Editing a nanobody against SecB

SecB is a bacterial chaperone that keeps proteins unfolded for export. The site here combined a strand edge with neighboring helices, offering both backbone hydrogen bonds and nonpolar surface. All structures and outcomes below were computed, not measured.

Target sequence: MAQEITNDQANGQASQPQLVMQKIYVKDVSFEAPNAPQIFQEIGDSEQPQVQLNLGQKATDLGNDLYEVVLSLTLTCTIGQRTAYLAEVEQAGLFGIAGFSETDHAGIIGSYCPNLLFPYARQVISSLVLEGGFPPFLLQPINFDALFAEQQRRMMGGDDAPATLNS

Starting nanobody: QVQLQESGGGLVQPGGSLRLSCAASGFIDTIFGMRWYRQAPGEEREFVAFIEYLGRYTNYADSVKGRFTISRDNGKNTLYLQMNSLKPEDTAVYFCVAGRWYQGDSWGQGTQVTVSS

A model of the two together, with the target as the first chain:
Amino acid sequence: MAQEITNDQANGQASQPQLVMQKIYVKDVSFEAPNAPQIFQEIGDSEQPQVQLNLGQKATDLGNDLYEVVLSLTLTCTIGQRTAYLAEVEQAGLFGIAGFSETDHAGIIGSYCPNLLFPYARQVISSLVLEGGFPPFLLQPINFDALFAEQQRRMMGGDDAPATLNS
Amino acid sequence: QVQLQESGGGLVQPGGSLRLSCAASGFIDTIFGMRWYRQAPGEEREFVAFIEYLGRYTNYADSVKGRFTISRDNGKNTLYLQMNSLKPEDTAVYFCVAGRWYQGDSWGQGTQVTVSS
């Protein structure tokens, strides 16, 4: 319904930035509950569930200003020393990205894209956990701008080297 | 995991040139940027150069600007450092470092560069 002609500048200049999400899709999904059904007897017990989220990302230049960005979420829940479940999704988007400065392009790949993909990945994870017979779990918001800024700072002159490499 | 292997180090006279290479293998799709880092005996590690994914952004330490060039071959998963106008103070072990999304950095074993007459 809304028209965005003024944002496109209508005169066809190749220098105008273009950012288009062409497709969102799941590349991979998995769910495991290795200690079911016995683990269900421990839900609500004195041992609290512990949940850990691990993030991953890949970005692939497909040519013609087209990029695939994949956000990976791995959610692991343990009760005591036993795994209750492991839920994983690789949530992908296909993005056209053209006409941006070097720094803006980096921010699009490193912050904008995962920010856009995360709610979709979050829903897949939530659905997997619910279908696994476990209490609903909703991932908290993630500040991808802050994560990207810290990664850039670390690579520009950070001293986060593993000690074993320096011995 | 990502494995990095440096090559191209050696002994060179002042004013000479060397080209360092770093071959990356493993889960290389998880890399957002790569850098060269160096360490002389008894000194702290020093940032040398950085290149972002696709080679669109680069940055250099002031001590090497205009003399060193970082580059990447997208088709070969290889990082390069072209070092020109070498000085004795460039003598160090040079490390290739890969920055991985949301994970700790991966480091190569290093390659020795010695600049002396």
């Amino acid at each position: 319904m809304a028209q965005e002609i003024t944002n496109d500048q209508a005169n066809g200049q190749a220098s105008q930035p273009q950012l288009v999400m062409q497709k969102i899709y799941v590349k991979d999904v998995s769910f495991e509950a290795p200690n079911a059904p016995q683990i269900f007897q421990e839900i609500g017990d004195s041992e609290q569930p512990q949940v850990q989220l691990n993030l991953g990302q890949k970005a692939t230049d497909l040519g013609n200003d087209l990029y695939e960005v994949v956000l990976s979420l791995t959610l692991t829940c343990t009760i005591g020393q036993r795994t209750a479940y492991l839920a994983e999704v690789e949530q992908a988007g296909l993005f056209g990205i053209a006409g941006f400065s070097e720094t803006d392009h980096a921010g699009i790949i490193g912050s904008y894209c995962p920010n856009l993909l995360f709610p979709y990945a979050r829903q897949v994870i939530s659905s997997l956990v619910l279908e696994g017979g476990f209490p609903p779990f909703l991932l908290q918001p993630i500040n991808f701008d802050a994560l990207f800024a810290e990664q850039q700072r670390r690579m520009m002159g950070g001293d986060d080297a593993p000690a074993t490499l320096n011995s | 995991q990502v494995q990095l292997q440096e090559s191209g180090g050696g002994l060179v006279q002042p004013g000479g040139s060397l080209r360092l290479s770093c071959a990356a293998s493993g889960f290389i799709d998880t890399i957002f940027g790569m850098r060269w880092y160096r360490q002389a005996p008894g000194e702290e590690r020093e940032f040398v150069a950085f290149i972002e994914y696709l080679g669109r952004y680069t940055n250099y330490a002031d001590s090497v600007k205009g003399r060193f060039t970082i580059s990447r071959d997208n088709g070969k998963n290889t990082l390069y450092l072209q070092m020109n106008s070498l000085k004795p103070e460039d003598t160090a072990v040079y490390f290739c470092v890969a920055g991985r999304w949301y994970q700790g950095d991966s480091w190569g074993q290093g390659t020795q560069v010695t600049v002396s007459s």

Numbering is sequential along each chain, without an antibody scheme. Edits always refer to the binder.

The first mutant was E52->V/Y53->F/R56->M, in CDR2. E52 had touched SecB's A106, Y53 had hydrogen-bonded to the target backbone at A59 through D61, and R56 to target Y67. The predicted result was a large setback. No reliable complex emerged, perhaps because all three replacements gave up polar groups.

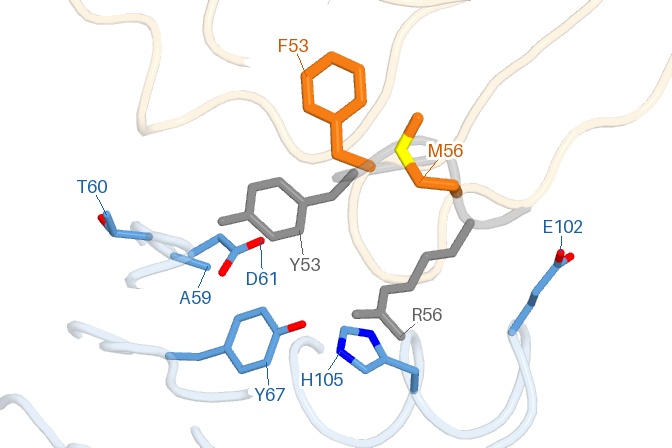
R56->M/Y53->F overlaid on the earlier pose near SecB's A59, D61 and Y67, with old side chains gray, new ones orange and target residues blue. Dashes in these pictures mark polar contacts in a single prediction; the discussion ignores those that don't recur across predictions.

Next came F32->I/R35->Q/Y102->F. In CDR1, F32 and R35 had rested on SecB's M155, while Y102 in CDR3 lay between the target's strand and its helical F144 and L147, hydrogen-bonding to target Q57. For predicted binding, the set was highly detrimental. The binder could not be placed with confidence, possibly for want of the hydrogen bonds from R35 and Y102.

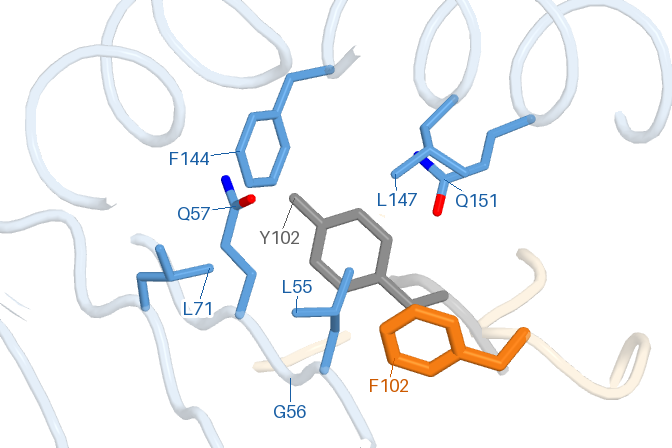
Y102->F overlaid on the earlier pose near SecB's Q57, F144 and L147.

D29->Q/Y102->M/D105->I changed that same tyrosine, along with D29, which lay against SecB's K58, and D105, which grazed target R154. With these installed, the binder was predicted to be far inferior. Its position was uncertain; flexible methionine may have been a poor substitute for a flat ring.

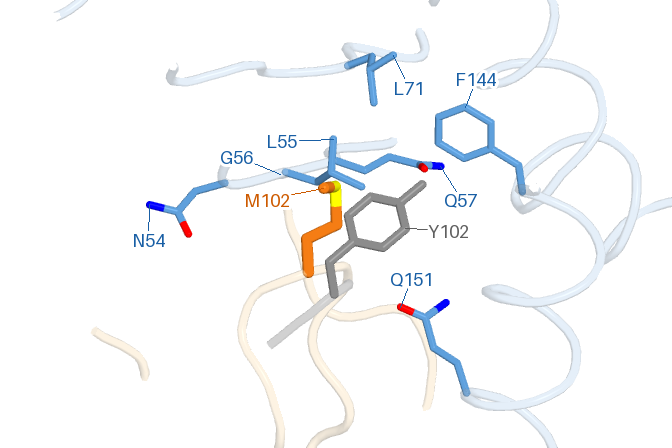
Y102->M overlaid on the earlier pose near SecB's L55, Q57 and F144.

L54->W/W101->Y replaced a CDR2 leucine touching SecB's D61 and Y67 and a CDR3 tryptophan touching its Q57, I109, G110 and Q151. The modelled association improved, and both edits were kept. W54 reached additionally to target A59, T60 and I109, while Y101 met target Q57, G110 and F148. Broader packing plausibly outweighed the hydrogen bonds that binder Y53 and R56 lost, though neither edit was tested alone.

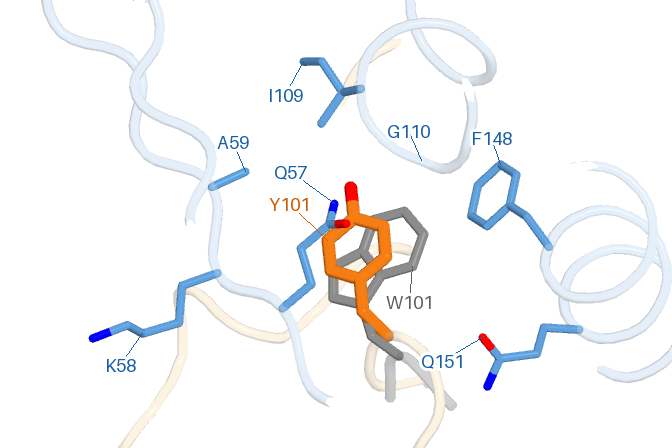
W101->Y beside SecB's Q57, G110 and F148.

D29->S/Y101->I/Y102->M removed both CDR3 rings around SecB's Q57 and shortened the residue beside its K58. The binder was expected to bind much worse than the best design so far. No dependable pose was found, which suggested that aliphatic side chains could not stand in for the aromatic pair.

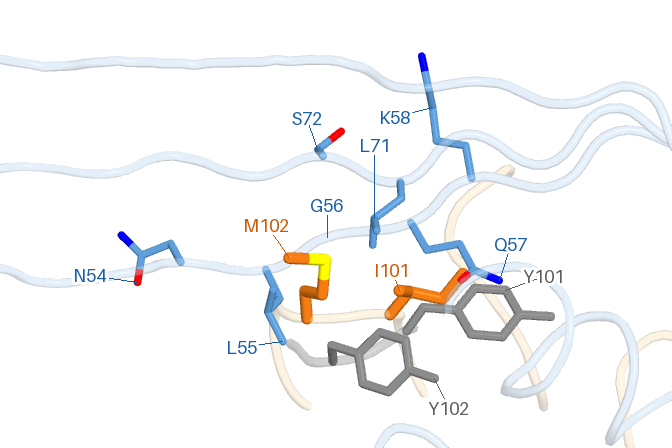
Y102->M/Y101->I overlaid on the earlier pose near SecB's L55, G56 and Q57.

In W54->T/Y101->W/G104->S, the old W54 had spanned SecB's strand and I109, Y101 had touched target F148, and G104 had no lasting partner. The prediction amounted to a setback. The pose shifted, T54 only brushed the target, and W101 lay against target Q57, A59, I109 and Q151. Threonine was probably too small to preserve the packing.

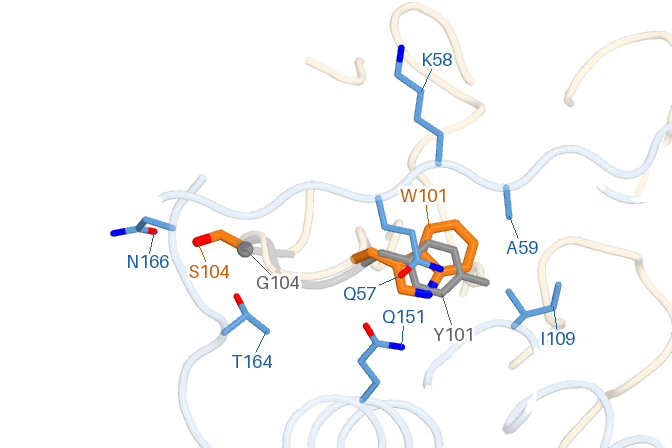
Y101->W/G104->S with SecB's Q57, A59, I109 and Q151.

D29->R/F32->Y/R56->V followed. D29 had sat by SecB's K58, F32 against the target helix from F148 to M155, and R56 loosely near target E102. The computed effect on binding was strongly detrimental. There was no trustworthy structure to inspect, but arginine beside a lysine could have caused repulsion.

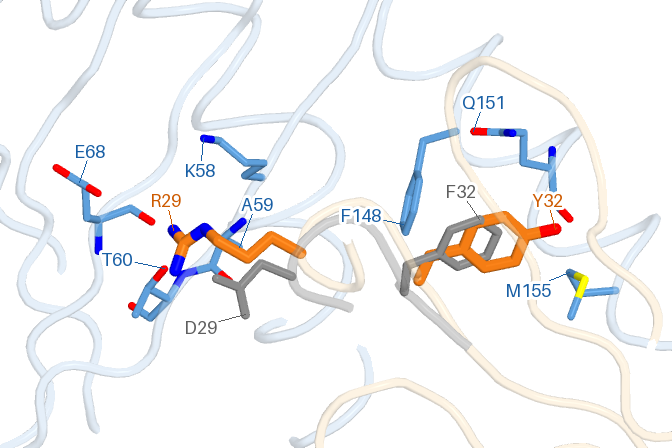
F32->Y/D29->R overlaid on the earlier pose near SecB's K58, F148 and M155.

F32->M/E52->Y/Y53->R changed that helix-facing phenylalanine, the glutamate on SecB's A106, and a tyrosine by then without a steady contact. These edits gave a superior binder in the prediction and were carried forward. M32 kept the helix contacts, Y52 packed against target H105 and A106 and hydrogen-bonded to the histidine, and R53 bonded to the backbone of target A59. Binder R35 lost its bonds to the target backbone, but the new CDR2 interactions may have more than compensated.

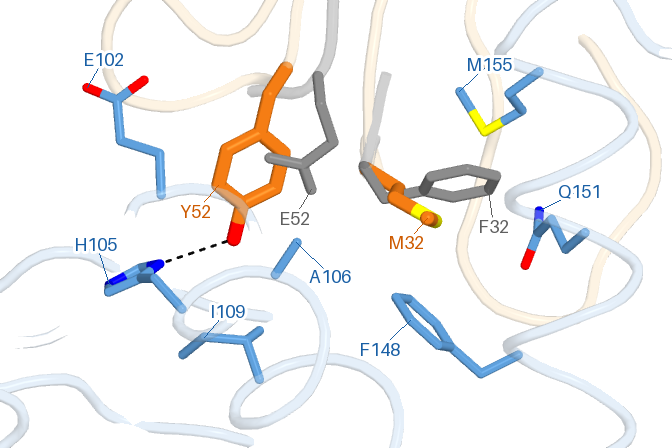
F32->M/E52->Y with SecB's H105, A106, F148 and M155.

Y52->G/Y101->E took one ring away from SecB's H105 and A106 and another from its Q57, I109 and G110. The mutant was predicted to bind far worse, with no convincing placement. Glycine had no side chain to pack, and glutamate likely put a charge against a largely nonpolar patch.

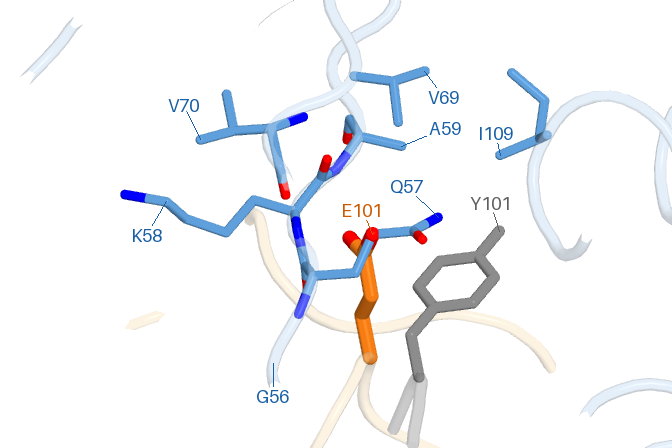
Y101->E overlaid on the earlier pose near SecB's Q57, A59 and I109.

M32->L/W54->R altered the methionine on SecB's helix and the tryptophan covering its A59, D61, Y67, H105 and I109. Overall, this was a predicted step back. L32 kept the helix contacts except target Q152, while R54 turned to hydrogen-bond with target E102 and H105. Those bonds apparently did not repay leaving the nonpolar patch.

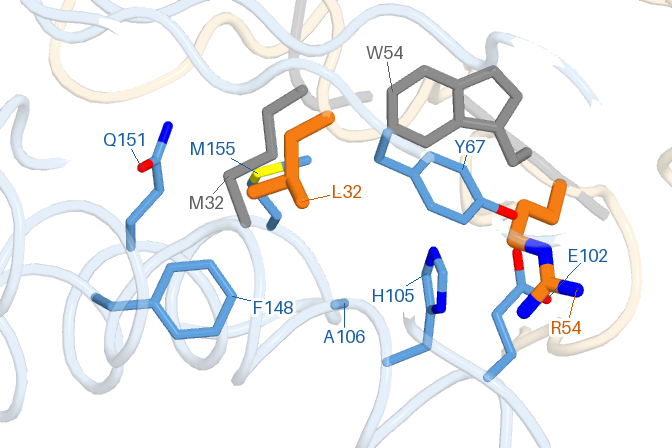
W54->R/M32->L with SecB's E102, H105 and F148.

D29->S/Y57->I/Y101->W came next. D29 had hydrogen-bonded to SecB's T60, Y57 in CDR2 had touched target E102, T103 and M156, and Y101 target Q57, I109 and G110. The combination was detrimental to modelled binding. S29 lost the T60 bond, I57 retained only target E102, and W101 missed target G110, so several small losses may have added up.

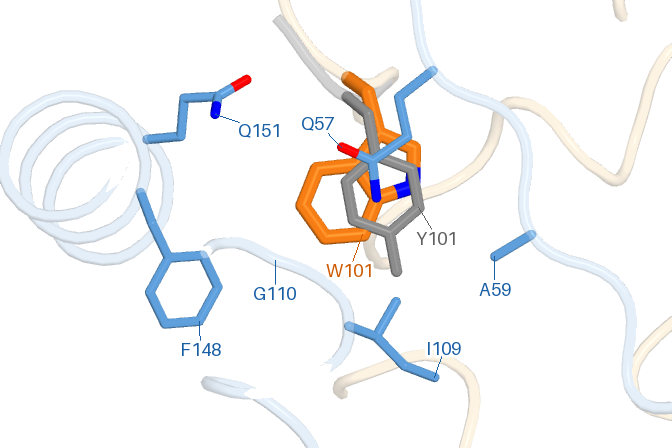
Y101->W beside SecB's Q57, I109 and G110.

M34->Q/Y52->D/G99->N replaced two residues that skimmed SecB's M155, plus the tyrosine on its H105 and A106. The computed association deteriorated. N99 gained packing against target M155, but Q34 made no stable contact and D52 hardly reached target A106. Losing the ring, and placing an acid near target E102, were plausible causes.

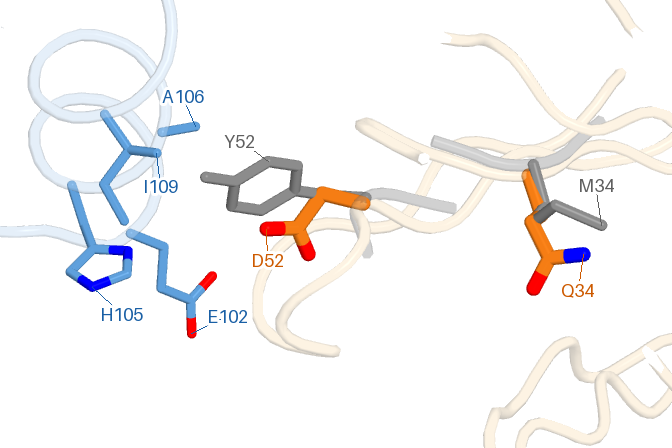
Y52->D/M34->Q with SecB's E102, H105 and A106.

M32->L/W54->R/G99->A revisited the earlier pair facing SecB's helix and strand, adding a methyl group near its M155. This version was also expected to bind worse than the best design so far. A99 did touch that methionine, but R54 again abandoned target A59, Y67 and I109, probably at the same cost.

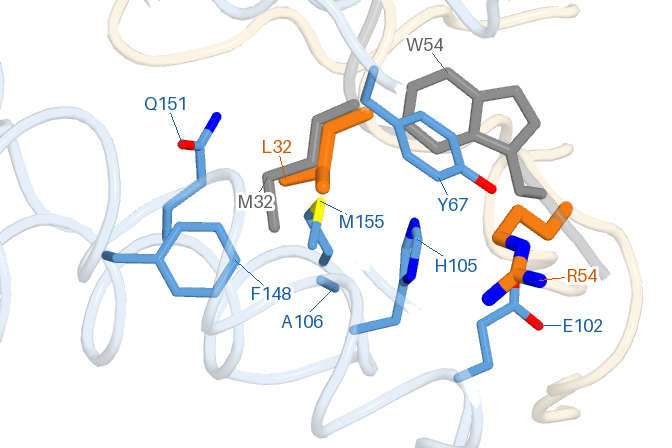
W54->R/M32->L with SecB's Y67, E102, H105 and M155.

R53->W/D105->L exchanged an arginine bonded to the backbone of SecB's A59 and a CDR3 aspartate salt-bridged to its R154. The prediction was a major setback. W53 found no steady partner, and L105 only grazed target Q151 and M155. Two specific polar interactions seemed to have been traded for hydrophobic groups with little to pack against.

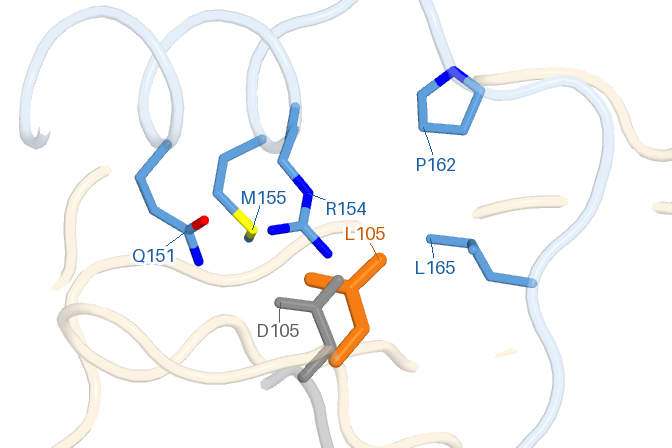
D105->L near SecB's Q151, R154 and M155.

In M32->Q/W54->I/N59->V, the old M32 had lain along SecB's helix, W54 had covered the patch around its Y67, and N59 in CDR2 had bonded to the backbone of target M156. For predicted binding the set was beneficial, and it was kept. Q32 touched only target M155, I54 held target A59, Y67 and I109, and V59 leaned on target M156. Binder Y52 switched its hydrogen bond from target H105 to Q152. A compact nonpolar fit may have helped, but the edited residues' reduced contacts did not readily explain the gain.

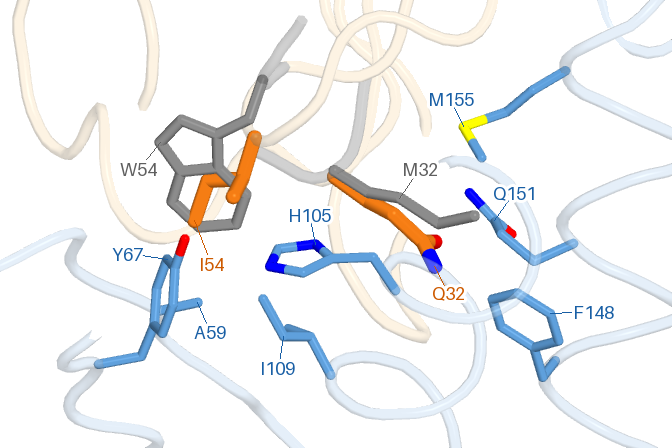
W54->I/M32->Q with SecB's A59, Y67, I109 and M155.

G33->L/V59->M/Y101->S changed a CDR1 glycine near SecB's M155, the valine on its M156, and the tyrosine on its Q57 and A59. With these in place, the binder was modelled as greatly inferior and had no credible pose. Crowding by the larger side chains or loss of the ring could have been responsible.

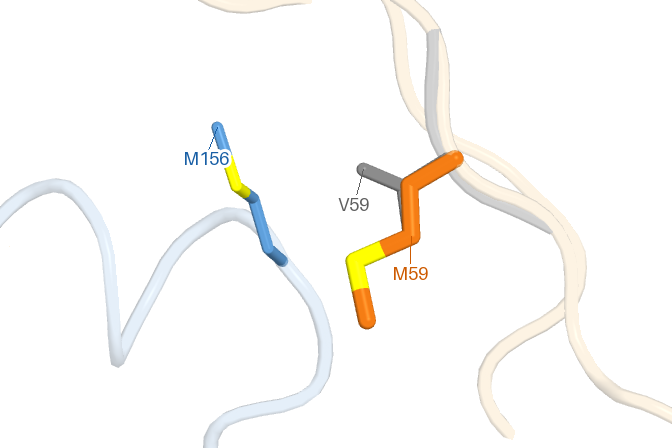
V59->M overlaid on the earlier pose beside SecB's M156.

The best design overall carried F32->Q/E52->Y/Y53->R/L54->I/N59->V/W101->Y and was predicted to be far better than the start, with a confidently modelled interface.

Final sequence: QVQLQESGGGLVQPGGSLRLSCAASGFIDTIQGMRWYRQAPGEEREFVAFIYRIGRYTVYADSVKGRFTISRDNGKNTLYLQMNSLKPEDTAVYFCVAGRYYQGDSWGQGTQVTVSS

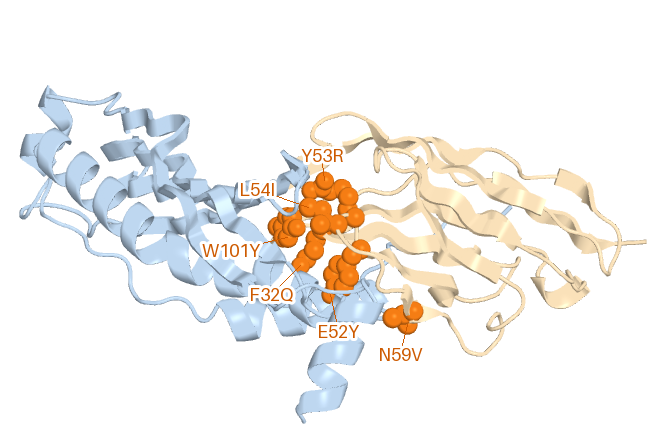
The final complex, with SecB pale blue, the binder pale orange and side chains that differ from the start as orange spheres.

The predictions favored an aromatic pair in CDR3, with Y101 on SecB's Q57 and A59 and Y102 bridging its strand and helix. Along the strand edge they favored polar partners, D29 for target T60 and R53 for the backbone of target A59. Binder position 54 did best with a nonpolar side chain reaching target A59, Y67 and I109, and positions 52 and 57 with tyrosines against the helices. Binder R35, F47, F50 and V59 surrounded target M155 and M156, while position 32 accepted several kinds of side chain.

Because edits always came in groups, the warnings remain inferences. The predictions went against designs that removed either CDR3 ring, put a small polar or charged residue at 54, shrank Y52, or swapped R53 and D105 for hydrophobic residues.